Redesigning a minibinder against archaemetzincin

The target was archaemetzincin from Haloarcula marismortui.

Target sequence: MHVDIVPVGEVSAQVKREASDGLRSVYDCEVSMHEPQSIPAGAYDGDRDQYRAEEFIDLARRVGSGGKNIAITPKDLFYRRRNYVFGLAYLGGSGSVISTYRLQTSSDGGFSNRSAGEIFSQRVRKEVVHEVGHTLGLEHCDNKRCVMNFSPTVRQVDVKEVSLCGSCQRNVL

Starting binder sequence: MTFKTLEEVKKYFEKVSNGRVREHGLKKIKEHPEEIEKDMKELGKEKGSGVFNYEEIYKIVQPRI

In silico complex, binder last:
Amino acid sequence: MHVDIVPVGEVSAQVKREASDGLRSVYDCEVSMHEPQSIPAGAYDGDRDQYRAEEFIDLARRVGSGGKNIAITPKDLFYRRRNYVFGLAYLGGSGSVISTYRLQTSSDGGFSNRSAGEIFSQRVRKEVVHEVGHTLGLEHCDNKRCVMNFSPTVRQVDVKEVSLCGSCQRNVL
Amino acid sequence: MTFKTLEEVKKYFEKVSNGRVREHGLKKIKEHPEEIEKDMKELGKEKGSGVFNYEEIYKIVQPRI
């Protein structure tokens, strides 16, 4: 399996490394890092001060040449009627996106012994692995420690592992 | 191929060869038909047509957060 990472906007070297390392570690896949892309025209919604997640997925699919493409952006995303999303993917498809905007450590509750940088890095890995998991056909998992658990808050992201549980691993690996 | 109604969409998913895509598509249609019809109606207004191709339907049925 090959995954194309498409940075959109200003994406740090740290985020790029965490994304590629997370995917290689969990899925044992090849990863290509593409040149950064500009924010898609028409993605911005001025009333929300947010960006349409679907536009980033469409861009990643156009730039990537592999079967699996993931956009990474620092911009705040929304999808349909939700107030925000950390990411979006098409189940069993070729496209996905994650946003680092809300993964920042300002919402971690303040009780962790890990550094802010470590917490952020783990959140990036978990979200990238989660969305690529959807492109591989994985639904949400009821196991709260599985990376495929639905985690709409960073606290829920922090509880789960980066890895697939045994059931999810059997369904994709 | 084109679709006008959720029933046509359901019949297509019943014939999809990919078992995961079929199962999850049909599950979403069964459990959340009003959400899908609302999304189809909203897209129809945006495009000015009540006729949808497969890519449009796929983008309504298969997104996951």
């Amino acid at each position: 399996m090959h995954v194309d990472i498409v940075p959109v906007g200003e994406v740090s070297a740290q985020v790029k490394r965490e994304a590629s390392d997370g995917l290689r570690s969990v899925y044992d896949c090849e990863v290509s890092m593409h040149e950064p892309q500009s924010i898609p025209a028409g993605a911005y919604d001025g009333d929300r001060d947010q960006y349409r997640a679907e536009e980033f997925i469409d861009l990643a699919r156009r730039v990537g040449s592999g079967g699996k493409n993931i956009a990474i952006t620092p911009k705040d995303l929304f999808y349909r009627r939700r107030n925000y999303v950390f990411g979006l993917a098409y189940l069993g498809g070729s496209g996905s996106v994650i946003s680092t905007y809300r993964l920042q450590t300002s919402s971690d509750g303040g009780f962790s012994n890990r550094s802010a940088g470590e917490i952020f890095s783990q959140r990036v890995r978990k979200e990238v692995v989660h969305e690529v998991g959807h492109t591989l056909g994985l639904e949400h998992c009821d196991n709260k420690r599985c990376v495929m658990n639905f985690s709409p808050t960073v606290r829920q992201v922090d509880v789960k592992e980066v890895s697939l549980c045994g059931s999810c691993q059997r369904n994709v690996l | 191929m084109t679709f006008k109604t959720l029933e046509e969409v359901k019949k297509y998913f019943e014939k999809v060869s990919n078992g995961r895509v079929r199962e999850h598509g049909l599950k979403k249609i069964k459990e959340h038909p009003e959400e899908i019809e609302k999304d189809m109606k909203e897209l129809g207004k945006e495009k000015g047509s009540g006729v949808f191709n497969y890519e449009e339907i796929y983008k309504i049925v298969q997104p996951r957060i």

Nothing was measured at the bench: all structures and all effects on binding are a model's predictions.

In round 1, the K4R and Q62F variant was built from the starting design, and it was predicted to be by far the stronger binder. Binder position 4 had no steady target contact before or after. Position 62, in the fourth helix, kept its backbone hydrogen bond to target Leu91, while binder Glu35 gained a salt bridge to target Arg81. These contacts did little to explain so large a gain. Both swaps were carried forward as the running best.

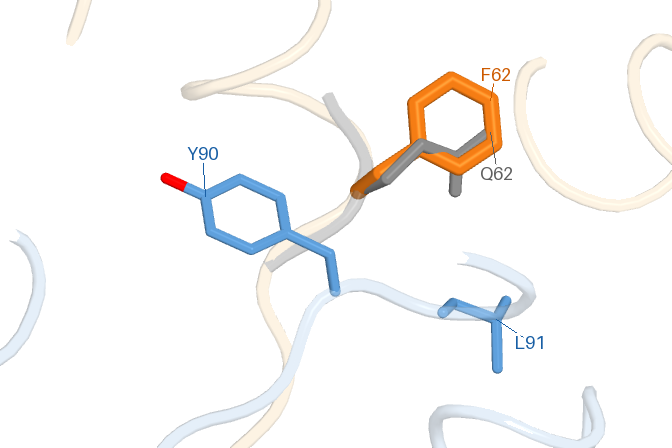
Q62F beside target Tyr90 and Leu91, with the old side chain gray, the new one orange and target residues blue. Only one of the repeated predictions is pictured each time, with dashes for its possible hydrogen bonds; the discussion ignores those that don't recur across predictions.

Round 2 tried E7D and I65F, with little or no effect on affinity expected. Binder position 7, in the first helix, stayed off the interface. At the binder's C-terminus, Phe65 kept isoleucine's packing against target Tyr79, Arg82 and Val85 but traded Phe150 for Leu88. Its backbone hydrogen bonding spread from target His130 to His134 and His140 as well. Extra contacts did not add up to a better design, and the pair was set aside.

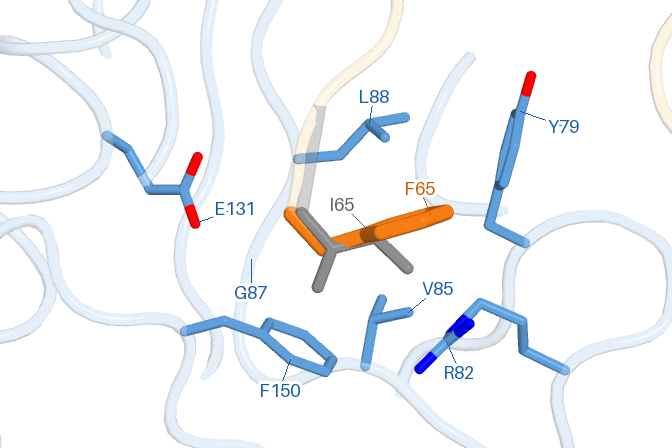
I65F among target Tyr79, Arg82, Val85, Leu88 and Phe150.

In round 3, the predicted effect of E46K and I65F on binding was about neutral. Neither glutamate nor lysine at binder position 46, in the third helix, held on to the target. Phe65 again exchanged target Phe150 for Leu88, and binder Glu35 lost its salt bridge to target Arg81. The running best was unchanged.

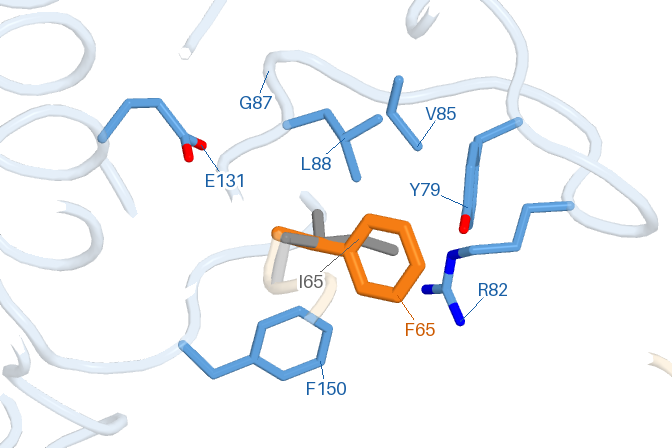
I65F with target Tyr79, Arg82, Val85, Leu88 and Phe150 around it.

Round 4 checked L43T and I65F in silico, and they looked like a slight upgrade. Binder Leu43, in the third helix, had made no lasting contact, whereas threonine, with its hydroxyl group, formed a hydrogen bond to target Arg80. Phe65 sat as in the previous two rounds. Since those were neutral, Thr43 was a plausible source of the small gain, though it was not tested alone. Both swaps joined the running best.

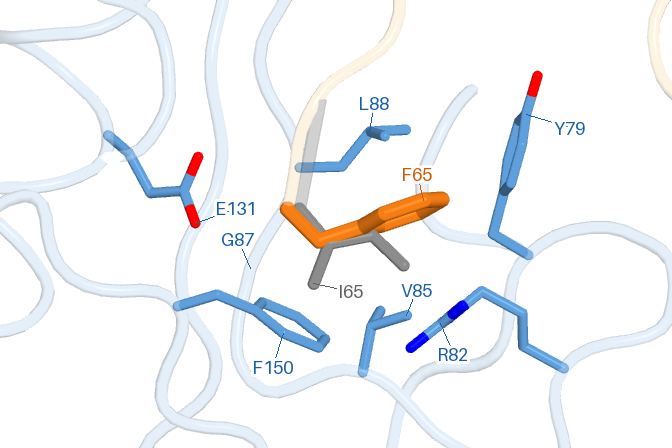
I65F and nearby target residues, including Tyr79, Arg82, Leu88 and Phe150.

In round 5, the modelled interface with T43D and F62Y was likely about as good as that of the running best. Binder Asp43 turned the hydrogen bond with target Arg80 into a salt bridge. Tyr62 packed against target Leu91 and bonded to its backbone, as Phe62 by now did, so the added hydroxyl brought no evident benefit. Binder Lys59 lost its salt bridge to target Asp58, perhaps offsetting the new one. Neither swap was kept.

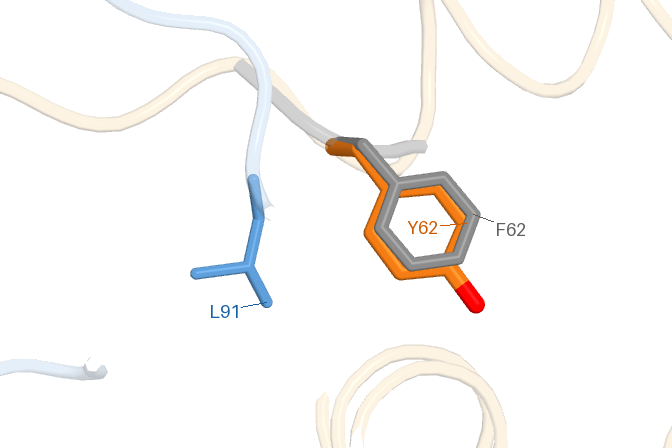
F62Y next to target Leu91.

With K38L and F65I made in round 6, the binder was predicted to bind far worse. Leu38, in the third helix, still rested against target Arg81 without placing a positive charge beside it. Ile65 regained target Phe150 but gave up Tyr79, Leu88 and the backbone bonds to His134 and His140. The smaller terminal residue seemed the likelier cause, although the opposite swap had made little difference earlier, so its effect may depend on the surrounding sequence. The pair was dropped.

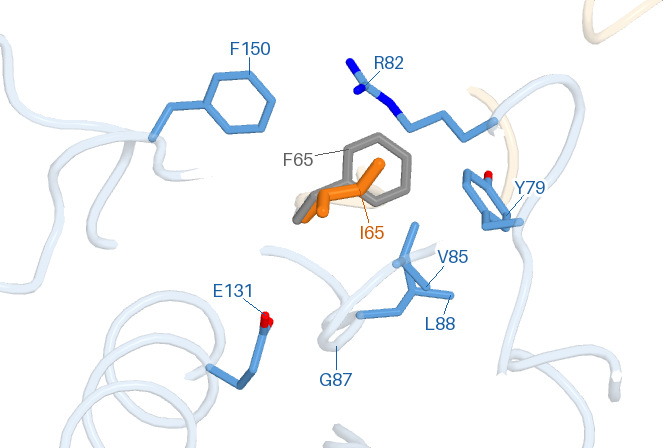
F65I among target Tyr79, Arg82, Val85, Leu88 and Phe150.

Round 7 built the E42W and T43E variant from the running best, and it was predicted to be much the weaker binder. Binder Glu42 had formed salt bridges with target Arg80 and Arg81, and Thr43 had bonded to Arg80. The variant could not be placed reliably on the target, so its contacts were unknown. Putting a bulky, uncharged ring where an acid had met two arginines may have been costly. Both swaps were discarded.

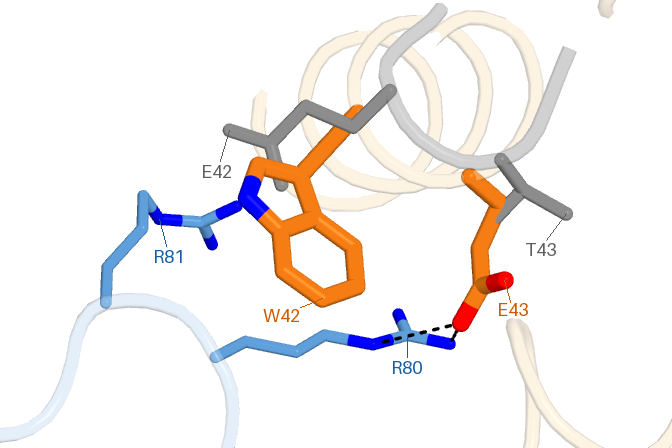
E42W and T43E with target Arg80 and Arg81.

For Y58N and F65A in round 8, the expected effect on affinity was detrimental. Binder Tyr58, in the fourth helix, had lain against target Tyr90 and hydrogen bonded to the backbone of Leu91 and Gly93. The shorter asparagine kept none of this. Ala65 retained only a backbone bond to target His130 and lost all of the ring's packing. Either loss of an aromatic side chain could have accounted for the decline, and the running best stood.

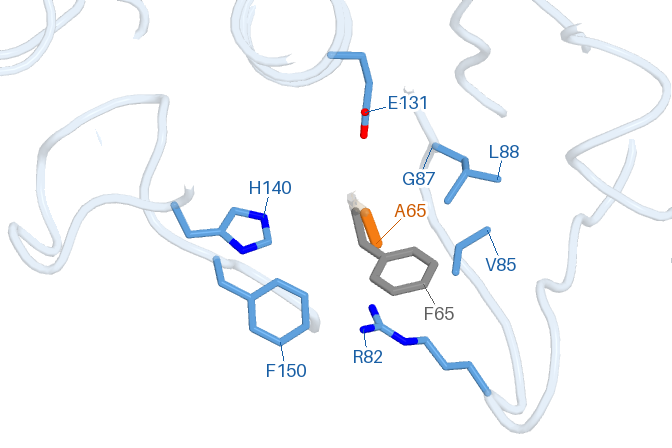
F65A near target Arg82, Val85, Leu88, His140 and Phe150.

In round 9, the computed effect of K38Q and D39Q on binding was strongly detrimental. Binder Gln38 still packed against target Arg81. Asp39, also in the third helix, had made salt bridges to target Arg80 and Arg81, whereas Gln39 only grazed Tyr79 and Arg80. An amide can hydrogen bond but cannot balance an arginine's charge, which suggested that the acid mattered. Binder Glu46 did pick up a salt bridge to target Arg80, but the variant was not kept.

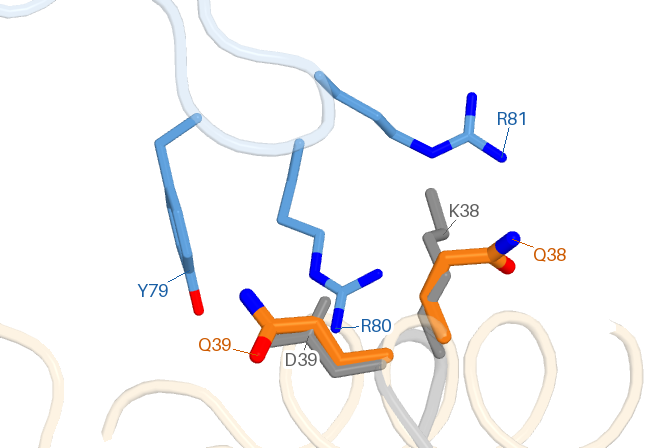
D39Q and K38Q beside target Tyr79, Arg80 and Arg81.

Checked in silico in round 10, R64I and F65Y looked like a downgrade. In the binder's tail, Ile64 kept the backbone bond to target Ala89 and packed more widely, but lost arginine's salt bridge to Glu139. Tyr65 kept the ring's packing and added target Phe150, yet its backbone no longer bonded to His130, His134 or His140. More packing apparently did not repay the lost polar contacts, and neither swap was retained.

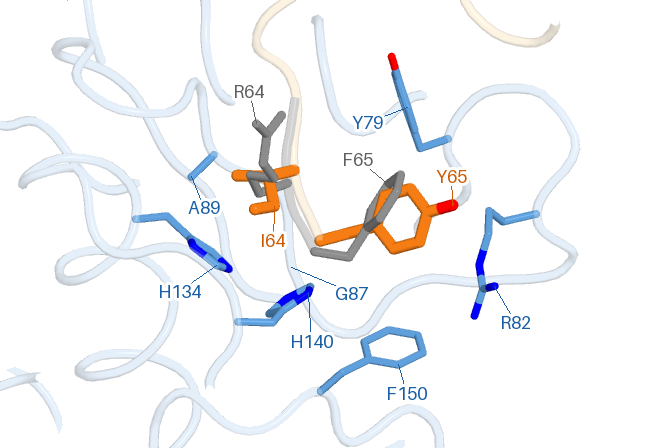
F65Y and R64I with target Tyr79, Arg82, Ala89, His134, His140 and Phe150.

In round 11, the modelled interface with K59W and F65M was likely far worse than that of the running best. Binder Trp59 packed against target Arg61 and Tyr90, removing a like charge near Arg61 but also the salt bridge to Asp58. The flexible Met65 lost touch with target Leu88, His134 and His140. Either change could have done the damage, and both were left behind.

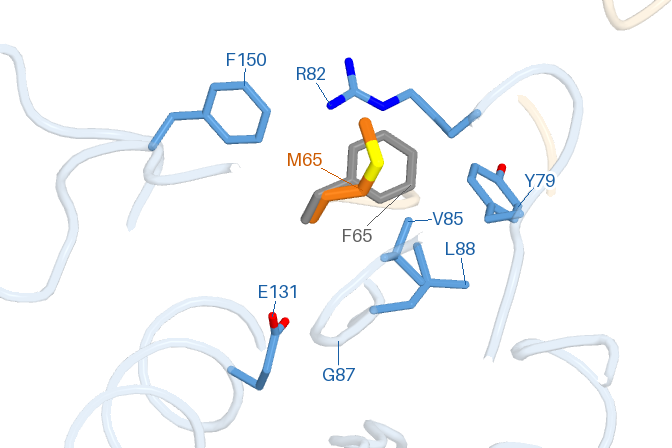
F65M among target Tyr79, Arg82, Val85, Leu88 and Phe150.

With K38L and P63V made in round 12, the binder was expected to bind better. In its tail, Val63 kept proline's contacts with target Tyr79 and Tyr90 and also reached Leu88, suggesting that a small branched side chain filled this hydrophobic patch more fully. Leu38 again packed against target Arg81 without lysine's repelling charge. K38L had now appeared in both a loss and a gain, so its own contribution remained uncertain. Both swaps entered the running best.

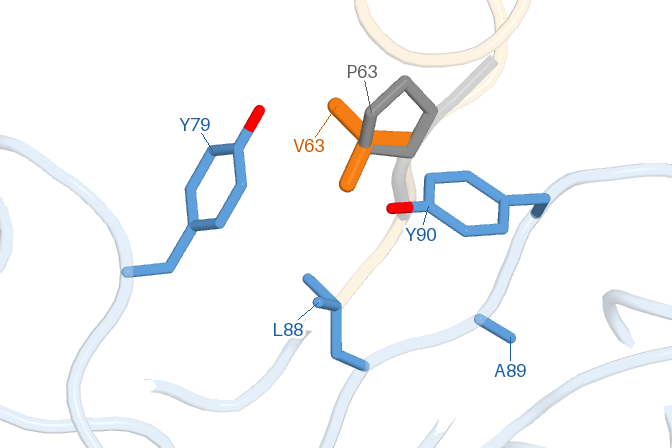
P63V against target Tyr79, Leu88, Ala89 and Tyr90.

The K59R and F65I variant, built from that design in round 13, was predicted to be a far weaker binder. No dependable bound arrangement emerged. Arginine preserved the charge with which binder Lys59 had paired with target Asp58, while isoleucine removed the terminal ring. The result echoed round 6, but there were no contacts to explain it. The running best stayed in place.

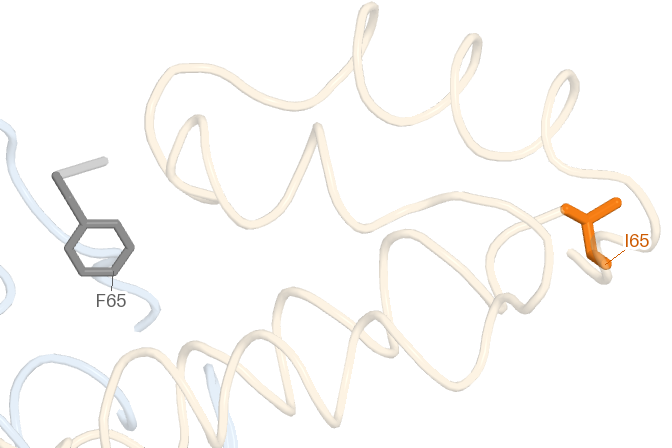
F65I, with the earlier binder laid onto the new pose.

Round 14 introduced L38E and D39Y, and the predicted effect on affinity was detrimental. Binder Glu38 gained a salt bridge to target Arg81, but Tyr39 merely leaned on Arg80, where aspartate had paired with both arginines. Binder Thr43 also lost its bond to target Arg80. An acid at position 38 seemed unable to stand in for one at 39, and the pair was rejected.

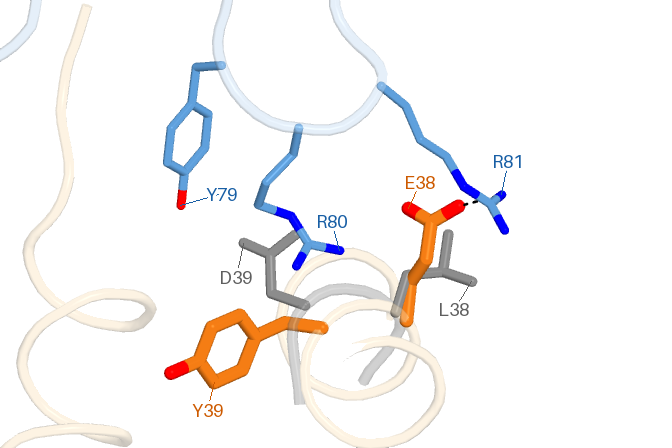
D39Y and L38E beside target Tyr79, Arg80 and Arg81.

In round 15, the modelled effect of L38D and V63F on binding was severely detrimental. The short Asp38 hardly reached target Arg81, against which leucine had packed. Phe63 kept valine's partners and added target Glu54, Ile57 and Ala89, but binder His24 lost its hold on target Glu139. The large ring may have shifted how the binder sat, though the loss at position 38 could also have contributed. Neither swap went forward.

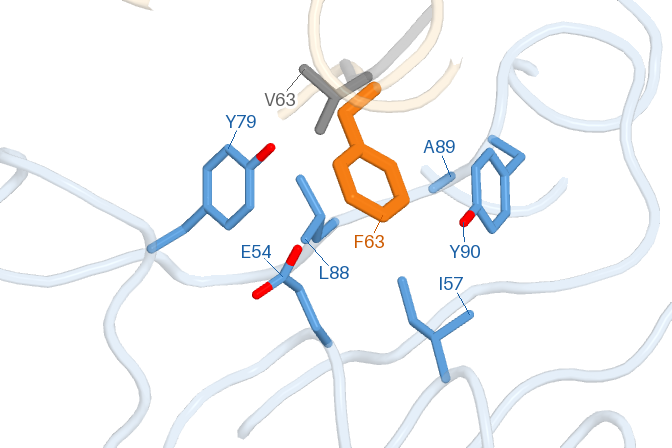
V63F among target Glu54, Ile57, Tyr79, Leu88, Ala89 and Tyr90.

Round 16 checked K59V and V63M in silico, and they looked like a large downgrade. Binder Val59 lost the salt bridge to target Asp58 and only brushed the surface. Met63 added target Ala89 to valine's contacts, while binder His24 again let go of target Glu139. This repetition hinted that position 63 had limited room, although neither larger residue was tested alone. The running best held.

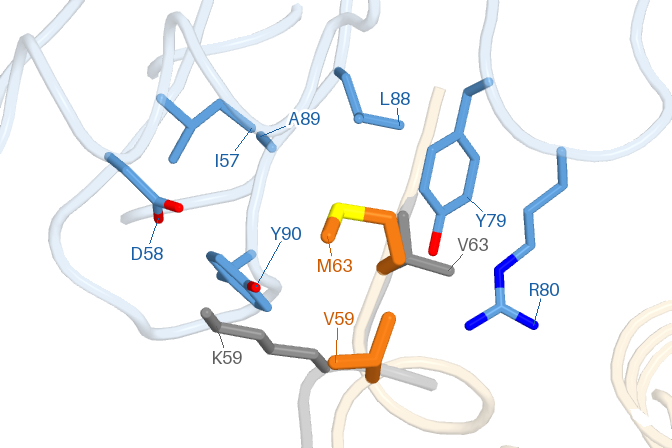
V63M and K59V with target Asp58, Tyr79, Leu88, Ala89 and Tyr90.

In round 17, the computed interface with R20K and F65I was likely much poorer than that of the running best. Binder Arg20, in the second helix, had hydrogen bonded to the backbone of target Gly137. The variant's position on the target was too uncertain to show what replaced that bond or the contacts of Phe65. Once more a return to Ile65 accompanied a steep fall, and the swaps were dropped.

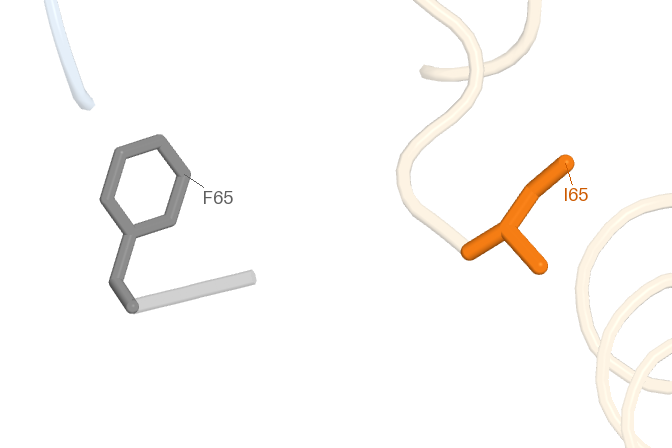
F65I, shown with the previous binder superimposed on the new pose.

With R64E and F65K made in round 18, the binder was predicted to bind far worse. It had no trustworthy placement, so only the old contacts offered clues. Glu64 would bring a negative charge toward target Glu139, arginine's former partner, and Lys65 would bring a positive one to a largely hydrophobic site bordered by target Arg82. Neither swap was adopted.

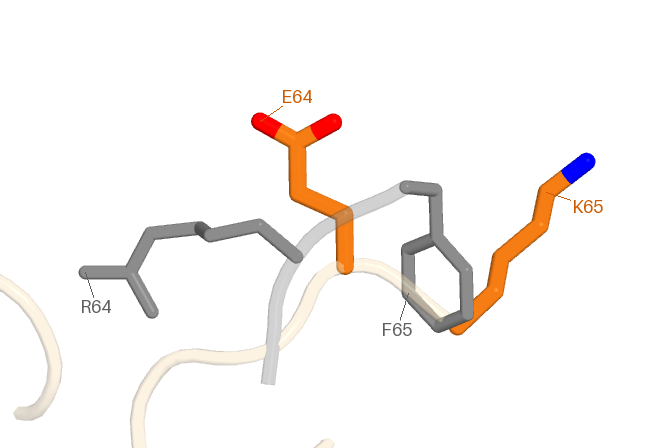
F65K and R64E, with the earlier binder overlaid on the new pose.

In round 19, the R20S and R64L variant was built from the running best and was predicted to be neither clearly stronger nor weaker. Binder Ser20 lost the bond to target Gly137. Leu64 kept the backbone bond to target Ala89 and the packing against Leu91 and His134, but not the salt bridge to Glu139. Binder Lys27 paired with that glutamate instead, possibly compensating, although the same pairing had not rescued round 10. The running best was retained.

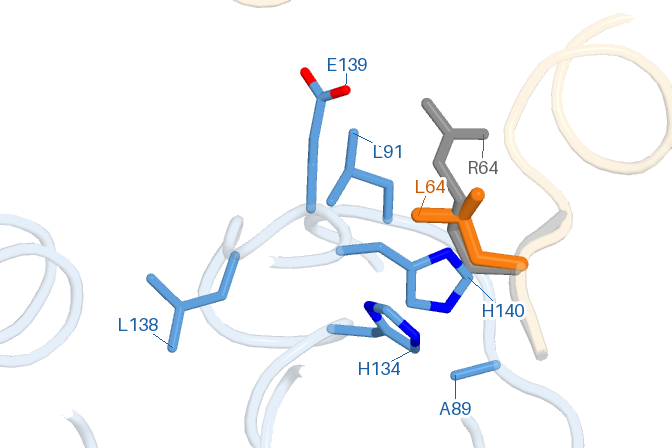
R64L near target Ala89, Leu91, His134, Glu139 and His140.

The best design overall came from round 12. It carried K4R, K38L, L43T, Q62F, P63V and I65F, had a confidently modelled interface, and was predicted to bind far better than the start.

Final binder sequence: MTFRTLEEVKKYFEKVSNGRVREHGLKKIKEHPEEIELDMKETGKEKGSGVFNYEEIYKIVFVRF

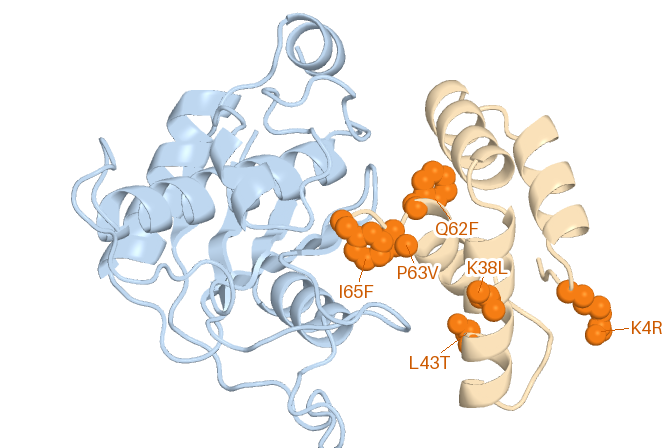
The whole final complex, with the target pale blue, the binder pale orange and side chains that differ from the start as orange spheres.

Against this target, the predictions favored a binder whose C-terminal stretch bonds through its backbone to target Leu91, Ala89, His130, His134 and His140. They favored an aromatic residue at binder position 62, a compact hydrophobic one such as valine at 63, and phenylalanine at 65 against target Tyr79, Arg82, Val85 and Leu88. Position 64 accepted arginine or leucine, so its salt bridge appeared dispensable, as did the hydrogen bond from binder Arg20.

Facing target Arg80 and Arg81, the predictions favored acids at binder positions 35, 39 and 42, leucine at 38, and threonine or aspartate at 43. They also favored keeping binder Tyr58 at the target backbone, Lys59 opposite target Asp58, and His24 in contact with target Glu139. Because swaps came in pairs, each preference was an inference. With that caution, the predictions argued against removing the acid at 39 or 42, shortening 58, taking the charge off 59, enlarging 63, making 64 acidic or replacing Phe65.